Q: The target is the signal transduction histidine kinase internal region domain-containing protein from Paenibacillus oryzisoli.

Target sequence: MVVALSRLFQLGLNKGQEVTTLEKELQHVRQYLELQMFCYERLFTFEIEVSEEDLLTLPVPRIMLQPLVENSILHGFDLMDSGGLINIRVERSSDREFCMIRVRDNGSGMDASEVSSKGERSNDGGYAIGNLISRLQLYYGDRAELRLDSAPDQGVTATITLPLEGEMQHVRS

Starting minibinder: DDEEIDFYIFEIYNLLKIYIQLVKKYKKSKNKDYKKEFKEFAEVFAYELIQLIKEFINFLKKR

Modelled complex:
């Protein structure tokens, strides 16, 4: 627990800056997941896999992964007693032009109606998936994508696809 | 500048959400060791939230 307290101080280090590195975003979501595992008495565990270390320096929007893992914790595992798993995998696309970040859970999943509803843009504030979609469109236009793939009892896979080249729009520089 | 303001608000909201969760866990917990840990985590997040709000105020004053 003392170690967890030290790591939680890092949650507040990025002082309103809208852009970070993928490495720092992964550190943030790891700390969030460790806290949530404690709060839910290890209902779930997680793994984070990065296939190519040079992807870690990619500039990314802050707090893009937390909404995805929150969805798994709050909704995907709500009927489970244990055995939840969240896997985060970072890979370069086969054409090597994109970074692909997949967040997968083994929870209850969603039917087609629920997938369509979750994929809608949202301006209600907070960290809902719809707000994430709106932020990605703001920063990247059509160059980035969030895709949700799910079916009942098959978990949810959320895939963020980001270009490796080019600047984010509407960011100070 | 509006995007920087929005990100300050998002960070404040995120910390506040976690703080509220920890306070709820503190109030519901009957195990004294867990209750102590939830309280200590909540105190850490309250401190970080206060520091972030001070930074936001200073940012607004410079604009």
């Amino acid at each position: 627990m003392v170690v967890a307290l030290s790591r939680l101080f890092q949650l507040g280090l990025n002082k309103g800056q809208e852009v970070t590195t993928l490495e720092k975003e992964l550190q943030h979501v790891r700390q969030y997941l460790e806290l949530q595992m404690f709060c839910y008495e290890r209902l779930f565990t997680f793994e984070i896999e990065v296939s190519e270390e040079d992807l870690l320096t990619l500039p990314v929007p802050r707090i893009m992964l937390q909404p995805l893992v929150e969805n798994s914790i709050l909704h995907g595992f709500d009927l489970m007693d244990s055995g939840g798993l969240i896997n985060i995998r970072v890979e370069r696309s086969s054409d090597r032009e994109f970074c692909m970040i997949r967040v997968r859970d083994n929870g209850s999943g969603m039917d087609a109606s629920e997938v369509s509803s979750k994929g809608e843009r949202s301006n209600d504030g907070g960290y809902a998936i719809g707000n994430l979609i709106s932020r990605l469109q703001l920063y990247y236009g059509d160059r980035a994508e969030l895709r949700l793939d799910s079916a009942p009892d098959q978990g949810v896979t959320a895939t963020i696809t980001l270009p490796l080249e080019g600047e984010m729009q509407h960011v100070r520089s | 500048d509006d995007e920087e303001i929005d990100f300050y608000i998002f960070e404040i909201y995120n910390l506040l959400k976690i703080y509220i969760q920890l306070v709820k866990k503190y109030k519901k917990s009957k195990n004294k060791d867990y209750k102590k840990e939830f309280k200590e985590f909540a105190e850490v997040f309250a401190y970080e939230l206060i520091q972030l709000i001070k930074e936001f105020i200073n940012f607004l004053k410079k604009r």

A: All structures and outcomes here are computed predictions, untested by experiment.

Q: Is the binder substitution F10Q likely to harm binding?

A: Yes, it is likely harmful. F10, in the binder's first helix, only grazes target N131 and R135, yet with glutamine the binder has no reliable placement. The ring may supply useful nonpolar bulk, though such light contacts leave that uncertain.

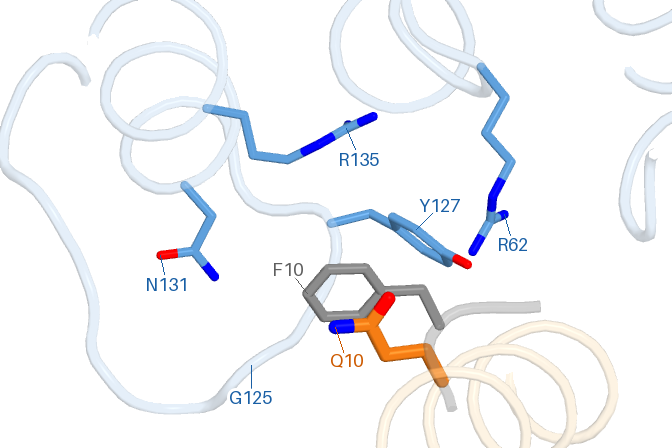
F10Q, with the old side chain in gray, the new in orange, and target residues, including N131 and R135, in blue. These views use one predicted model apiece and draw its polar contacts as dashes; some don't hold up in repeat predictions, and the text doesn't count them.

Q: What is the expected effect of E48L?

A: It is expected to diminish binding. E48, in the binder's second helix, has no stable target contact in the starting design, so lost contacts do not explain why the leucine variant cannot be placed confidently.

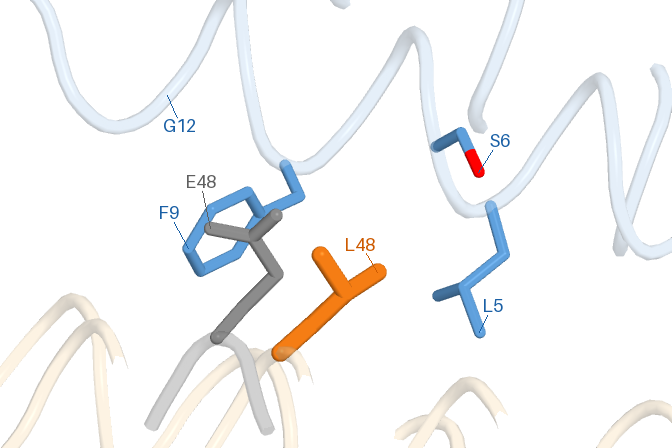
E48L beside target L5, S6, F9 and G12.

Q: Does E3V make the binder bind better?

A: No, it is predicted to bind worse. Binder E3, early in the first helix, rests against target H170 and near the like charge of target E18. Valine would remove that repulsion, but the variant's position on the target becomes uncertain.

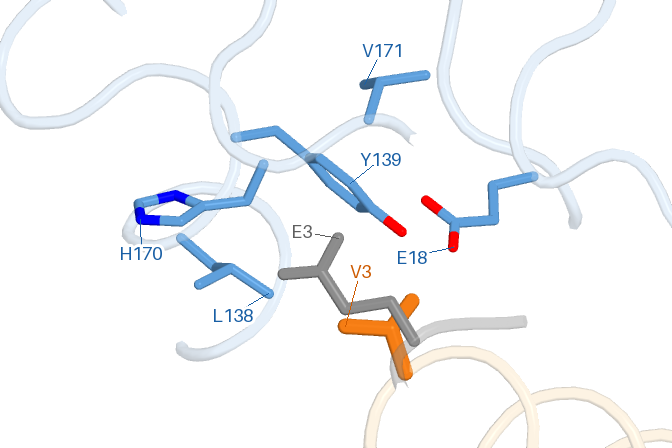
E3V with target E18, L138, Y139 and H170.

Q: How does predicted affinity change with L15F?

A: It falls. Binder L15, in the first helix, makes no consistent contact with the target, and the variant yields no convincing complex. A larger ring might disturb the binder's own packing, but the contacts offer no explanation.

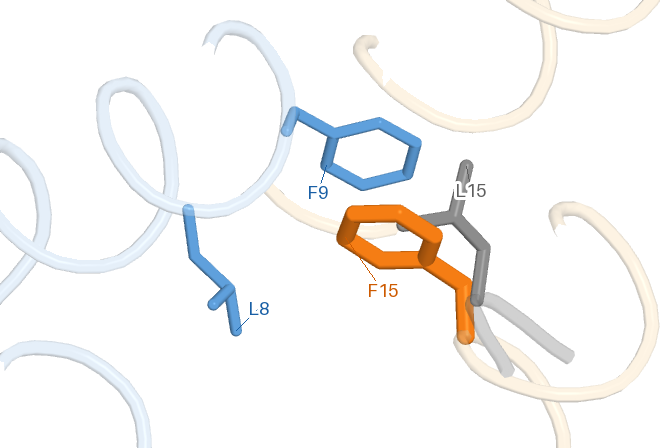
L15F near target L8 and F9.

Q: Does K25L push affinity up or down?

A: Down, by prediction. Binder K25, late in the first helix, lies against target C39 and hydrogen-bonds to its backbone. Leucine's side chain cannot donate a hydrogen bond, which may be why the variant lacks a well-defined binding position.

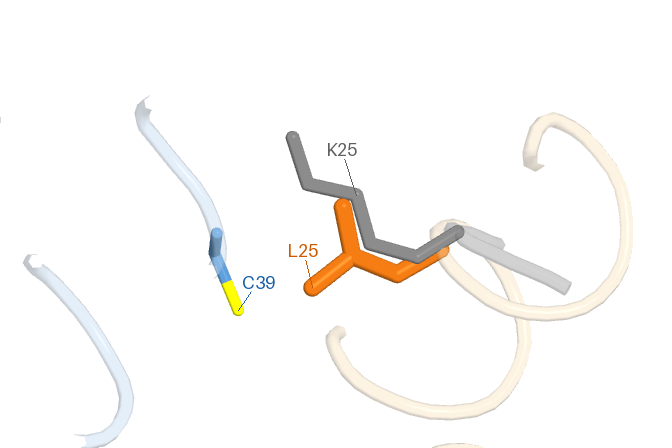
K25L next to target C39.

Q: Would the E4S variant outcompete its parent, the best design so far?

A: No, it is expected to lose, so the starting design remains the parent. Binder E4, in the first helix, only brushes target G16 and R172. The serine variant has no dependable pose, which those faint contacts do not account for.

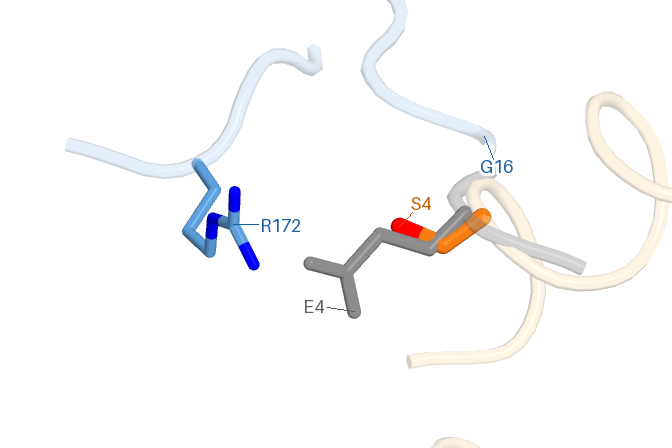
E4S, overlaid on the parent's pose, with target G16 and R172.

Q: Are E4R and F41L together likely to harm binding?

A: No, they are predicted to help, and both carry forward. Binder R4 hydrogen-bonds to the backbone of target loop residue G16, a bond glutamate's side chain could not donate. In the binder's second helix, L41 keeps the phenylalanine's contacts with target L35 and F38 while trading L5 for V2. Binder F7 also gains contact with target Q17. Either substitution, or both, could be responsible.

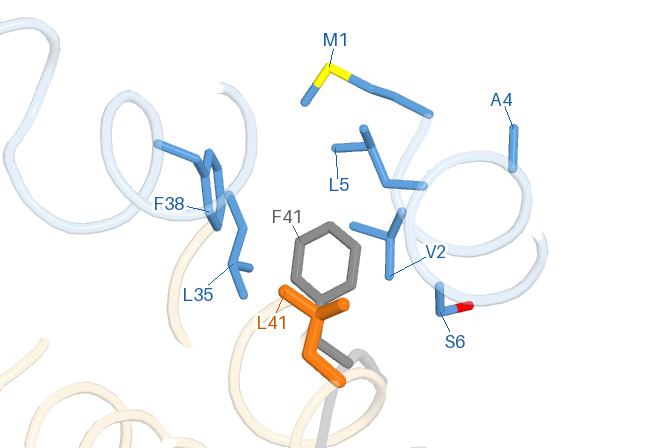
F41L among target V2, L5, L35 and F38.

Q: What effect is expected from F38P with F45M?

A: They are expected to diminish binding greatly. In the parent's second helix, F38 sits against target F38 and C39, and F45 against target F9 and L35. The variant cannot be placed reliably. Proline tends to break helices and methionine lacks a broad aromatic face, so either could undermine this nonpolar patch.

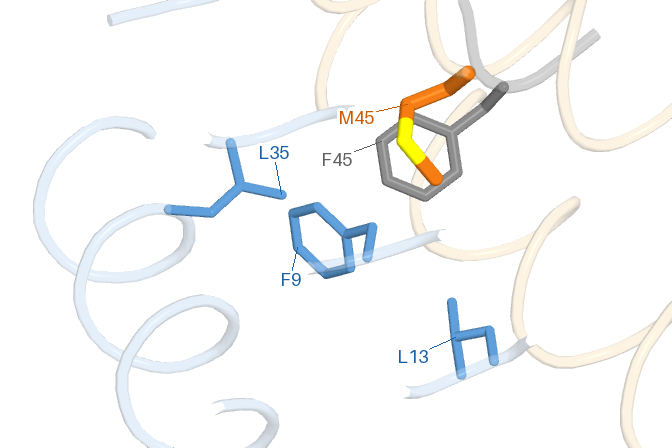
F45M with target F9, L13 and L35.

Q: Does E48S improve binding?

A: No, predicted binding stays about the same, and the parent keeps E48. In this parent, the glutamate touches and hydrogen-bonds to target Q10, which the shorter serine scarcely reaches. That bond appears dispensable. Since leucine fares worse in the starting design, the position may prefer a polar side chain.

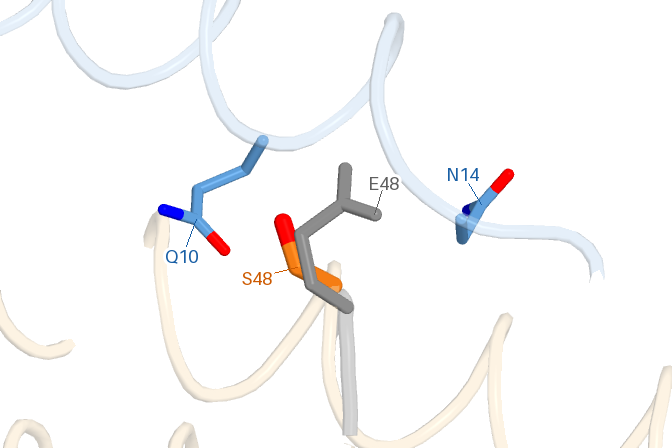
E48S near target Q10 and N14.

Q: Describe the change in predicted affinity from Y13R.

A: It rises, and R13 joins the parent. Binder Y13, in the first helix, makes only glancing contact with target G126, and arginine has no persistent partner on the target. The benefit belongs to this substitution, but the contacts do not explain it. Arginine's greater tendency to form helices is one possibility.

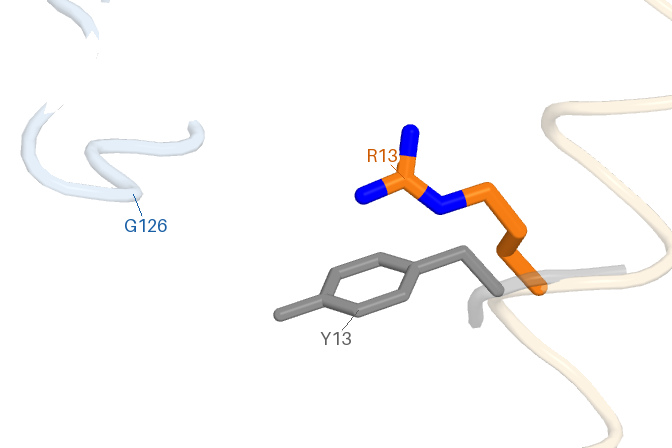
Y13R beside target G126.

Q: Which way do R4E and L52I together move affinity?

A: Down, in the predictions. Binder R4 hydrogen-bonds to the backbone of target G16 and, through its own backbone, to target E18. Glutamate loses both bonds and merely skims E18. In the binder's second helix, isoleucine loses L52's contact with target K15, while binder F7 parts from target R135. The loss fits a useful role for R4, though L52I could share the blame.

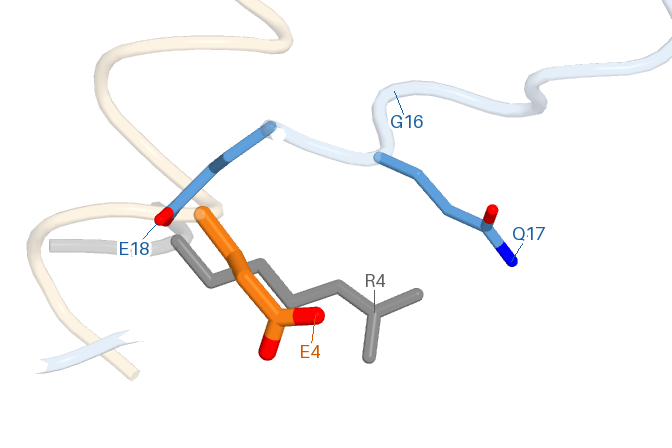
R4E with target G16, Q17 and E18.

Q: Would a variant with F7W and E37M outcompete the parent?

A: No, it is predicted to lose by a wide margin. Binder F7, in the first helix, nestles among target G16, Q17, E18, R62 and R135, and tryptophan keeps all but Q17. Binder E37, in the second helix, meets target V2 and F38, while methionine keeps only F38.

New contacts also appear: binder E3 touches target E18, binder R4 hydrogen-bonds to the backbone of target K15, and binder N14 hydrogen-bonds to target Y127. Tryptophan may be too bulky here, but the contacts alone do not explain so large a drop or separate the substitutions.

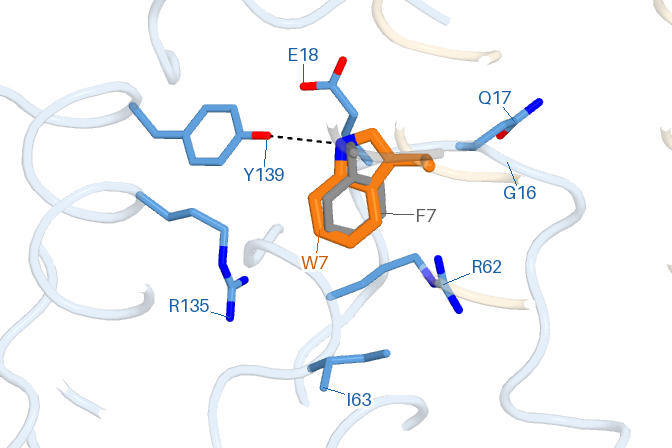
F7W among target G16, Q17, E18, R62 and R135.

Q: Is Y8N with E11F likely to be harmful?

A: Yes, it is predicted to weaken binding. Both positions lie in the binder's first helix. Y8 rests on target G16, which asparagine hardly reaches. Binder E11 hydrogen-bonds to the backbone of G16 and forms a salt bridge with target R62, whereas phenylalanine offers only nonpolar contact with target I63. Binder F7 also loses target Q17, and binder F45 loses target L35. Giving up the charge pair is a plausible cause, though it is not isolated.

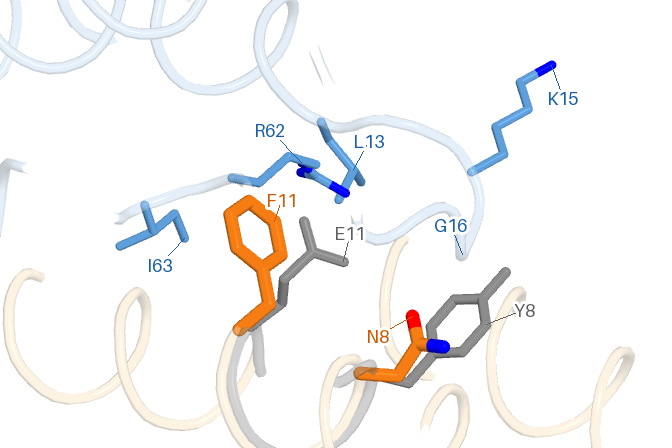
Y8N and E11F with target K15, G16, R62 and I63.

Q: What is the expected effect of Y8F with Y26A?

A: They are expected to enhance binding, and both enter the parent. Without tyrosine's hydroxyl, binder F8 still covers target G16 and also meets K15, whose long hydrocarbon stem can suit a nonpolar ring. Position 26, in the binder's first helix, has no lasting target contact as either tyrosine or alanine, and binder Y34 loses contact with target F38. F8 offers the more visible explanation, but an indirect benefit from A26 remains possible.

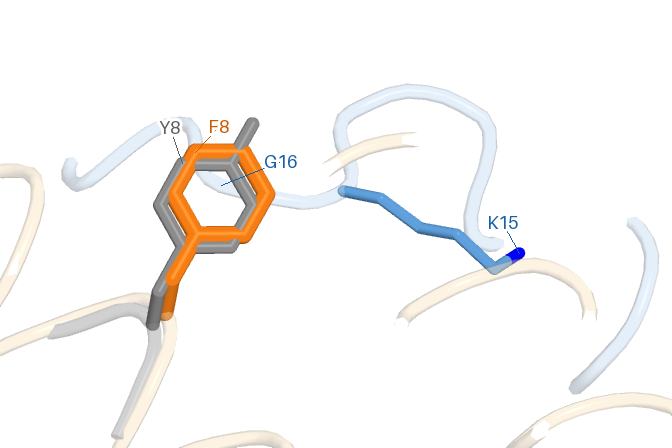
Y8F beside target K15 and G16.

Q: Do F7L and Q21L together make the binder bind better?

A: No, predicted binding is far worse. Binder L7 keeps target G16 and E18 but loses Q17, R62, I63 and R135. Further along the first helix, L21 exchanges glutamine's hydrogen bond to target Q36 for contact with target C39 and Y40.

Other contacts shift too. Binder I18 moves from target Y32 to F9, binder L15 meets target L13, and target K15 gains a backbone hydrogen bond with binder E11 while losing its salt bridge with binder E48. These gains apparently cannot replace what the ring and the glutamine supply.

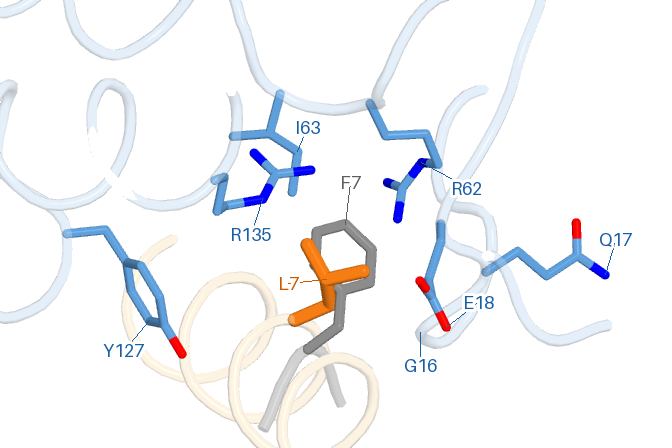
F7L among target G16, Q17, E18, R62, I63 and R135.

Q: What happens to predicted affinity with L41E?

A: It falls sharply. Binder L41 fits against target V2, L5, L35 and F38, an entirely nonpolar group. Glutamate leaves all of them and touches only target M1, while binder E37 loses target F38. The likely reason is the cost of burying a charge in a patch that accommodates leucine or phenylalanine.

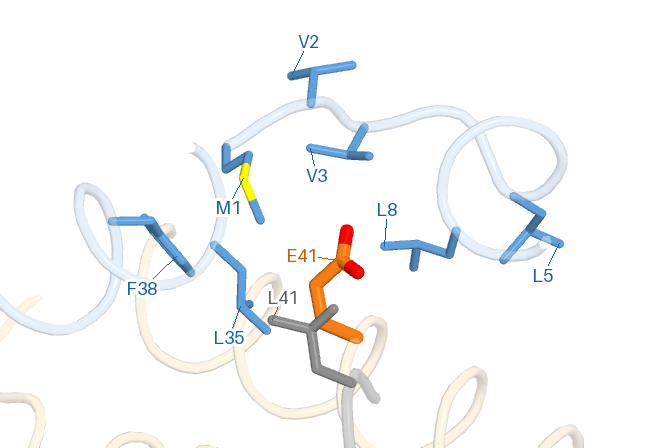
L41E with target M1, V2, L5, L35 and F38.

Q: Which design is best overall?

A: The one carrying E4R, Y8F, Y13R, Y26A and F41L. It is predicted to bind far better than the starting design, with a confidently modelled interface.

Its sequence: DDERIDFFIFEIRNLLKIYIQLVKKAKKSKNKDYKKEFKELAEVFAYELIQLIKEFINFLKKR

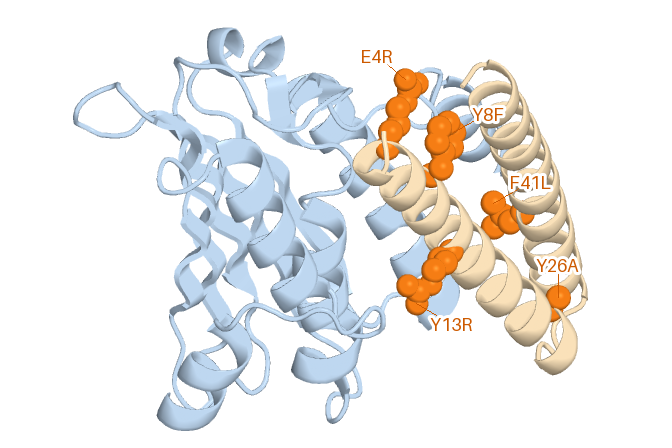
The whole final complex, with the target pale blue, the binder pale orange, and side chains that differ from the start as orange spheres.

Q: What does this target want from a binder?

A: Around the target's K15 to E18 loop, the predictions favor a first helix with arginine at 4 to hydrogen-bond to the backbone, phenylalanines at 7 and 8, and glutamate at 11 to pair with target R62. A polar row follows, with binder N14, K17, Q21 and K25 meeting target Q66, E70, Q36 and C39 respectively, although N14 and K17 are never varied. Binder F10, which ends up against target I63, is favored over glutamine, and R13 over tyrosine.

On the second helix, they favor nonpolar side chains at 38, 41 and 45, covering the patch around target L5, F9, L35 and F38. Binder position 48 tolerates glutamate or serine.

They disfavor a negative charge at binder position 41 and the nonpolar replacements tried at 3, 25 and 48. Variants that resize F7, replace E11 or put proline in the second helix also fare poorly, though each carries another substitution. Even residues with little target contact, such as binder L15, are not necessarily free to change.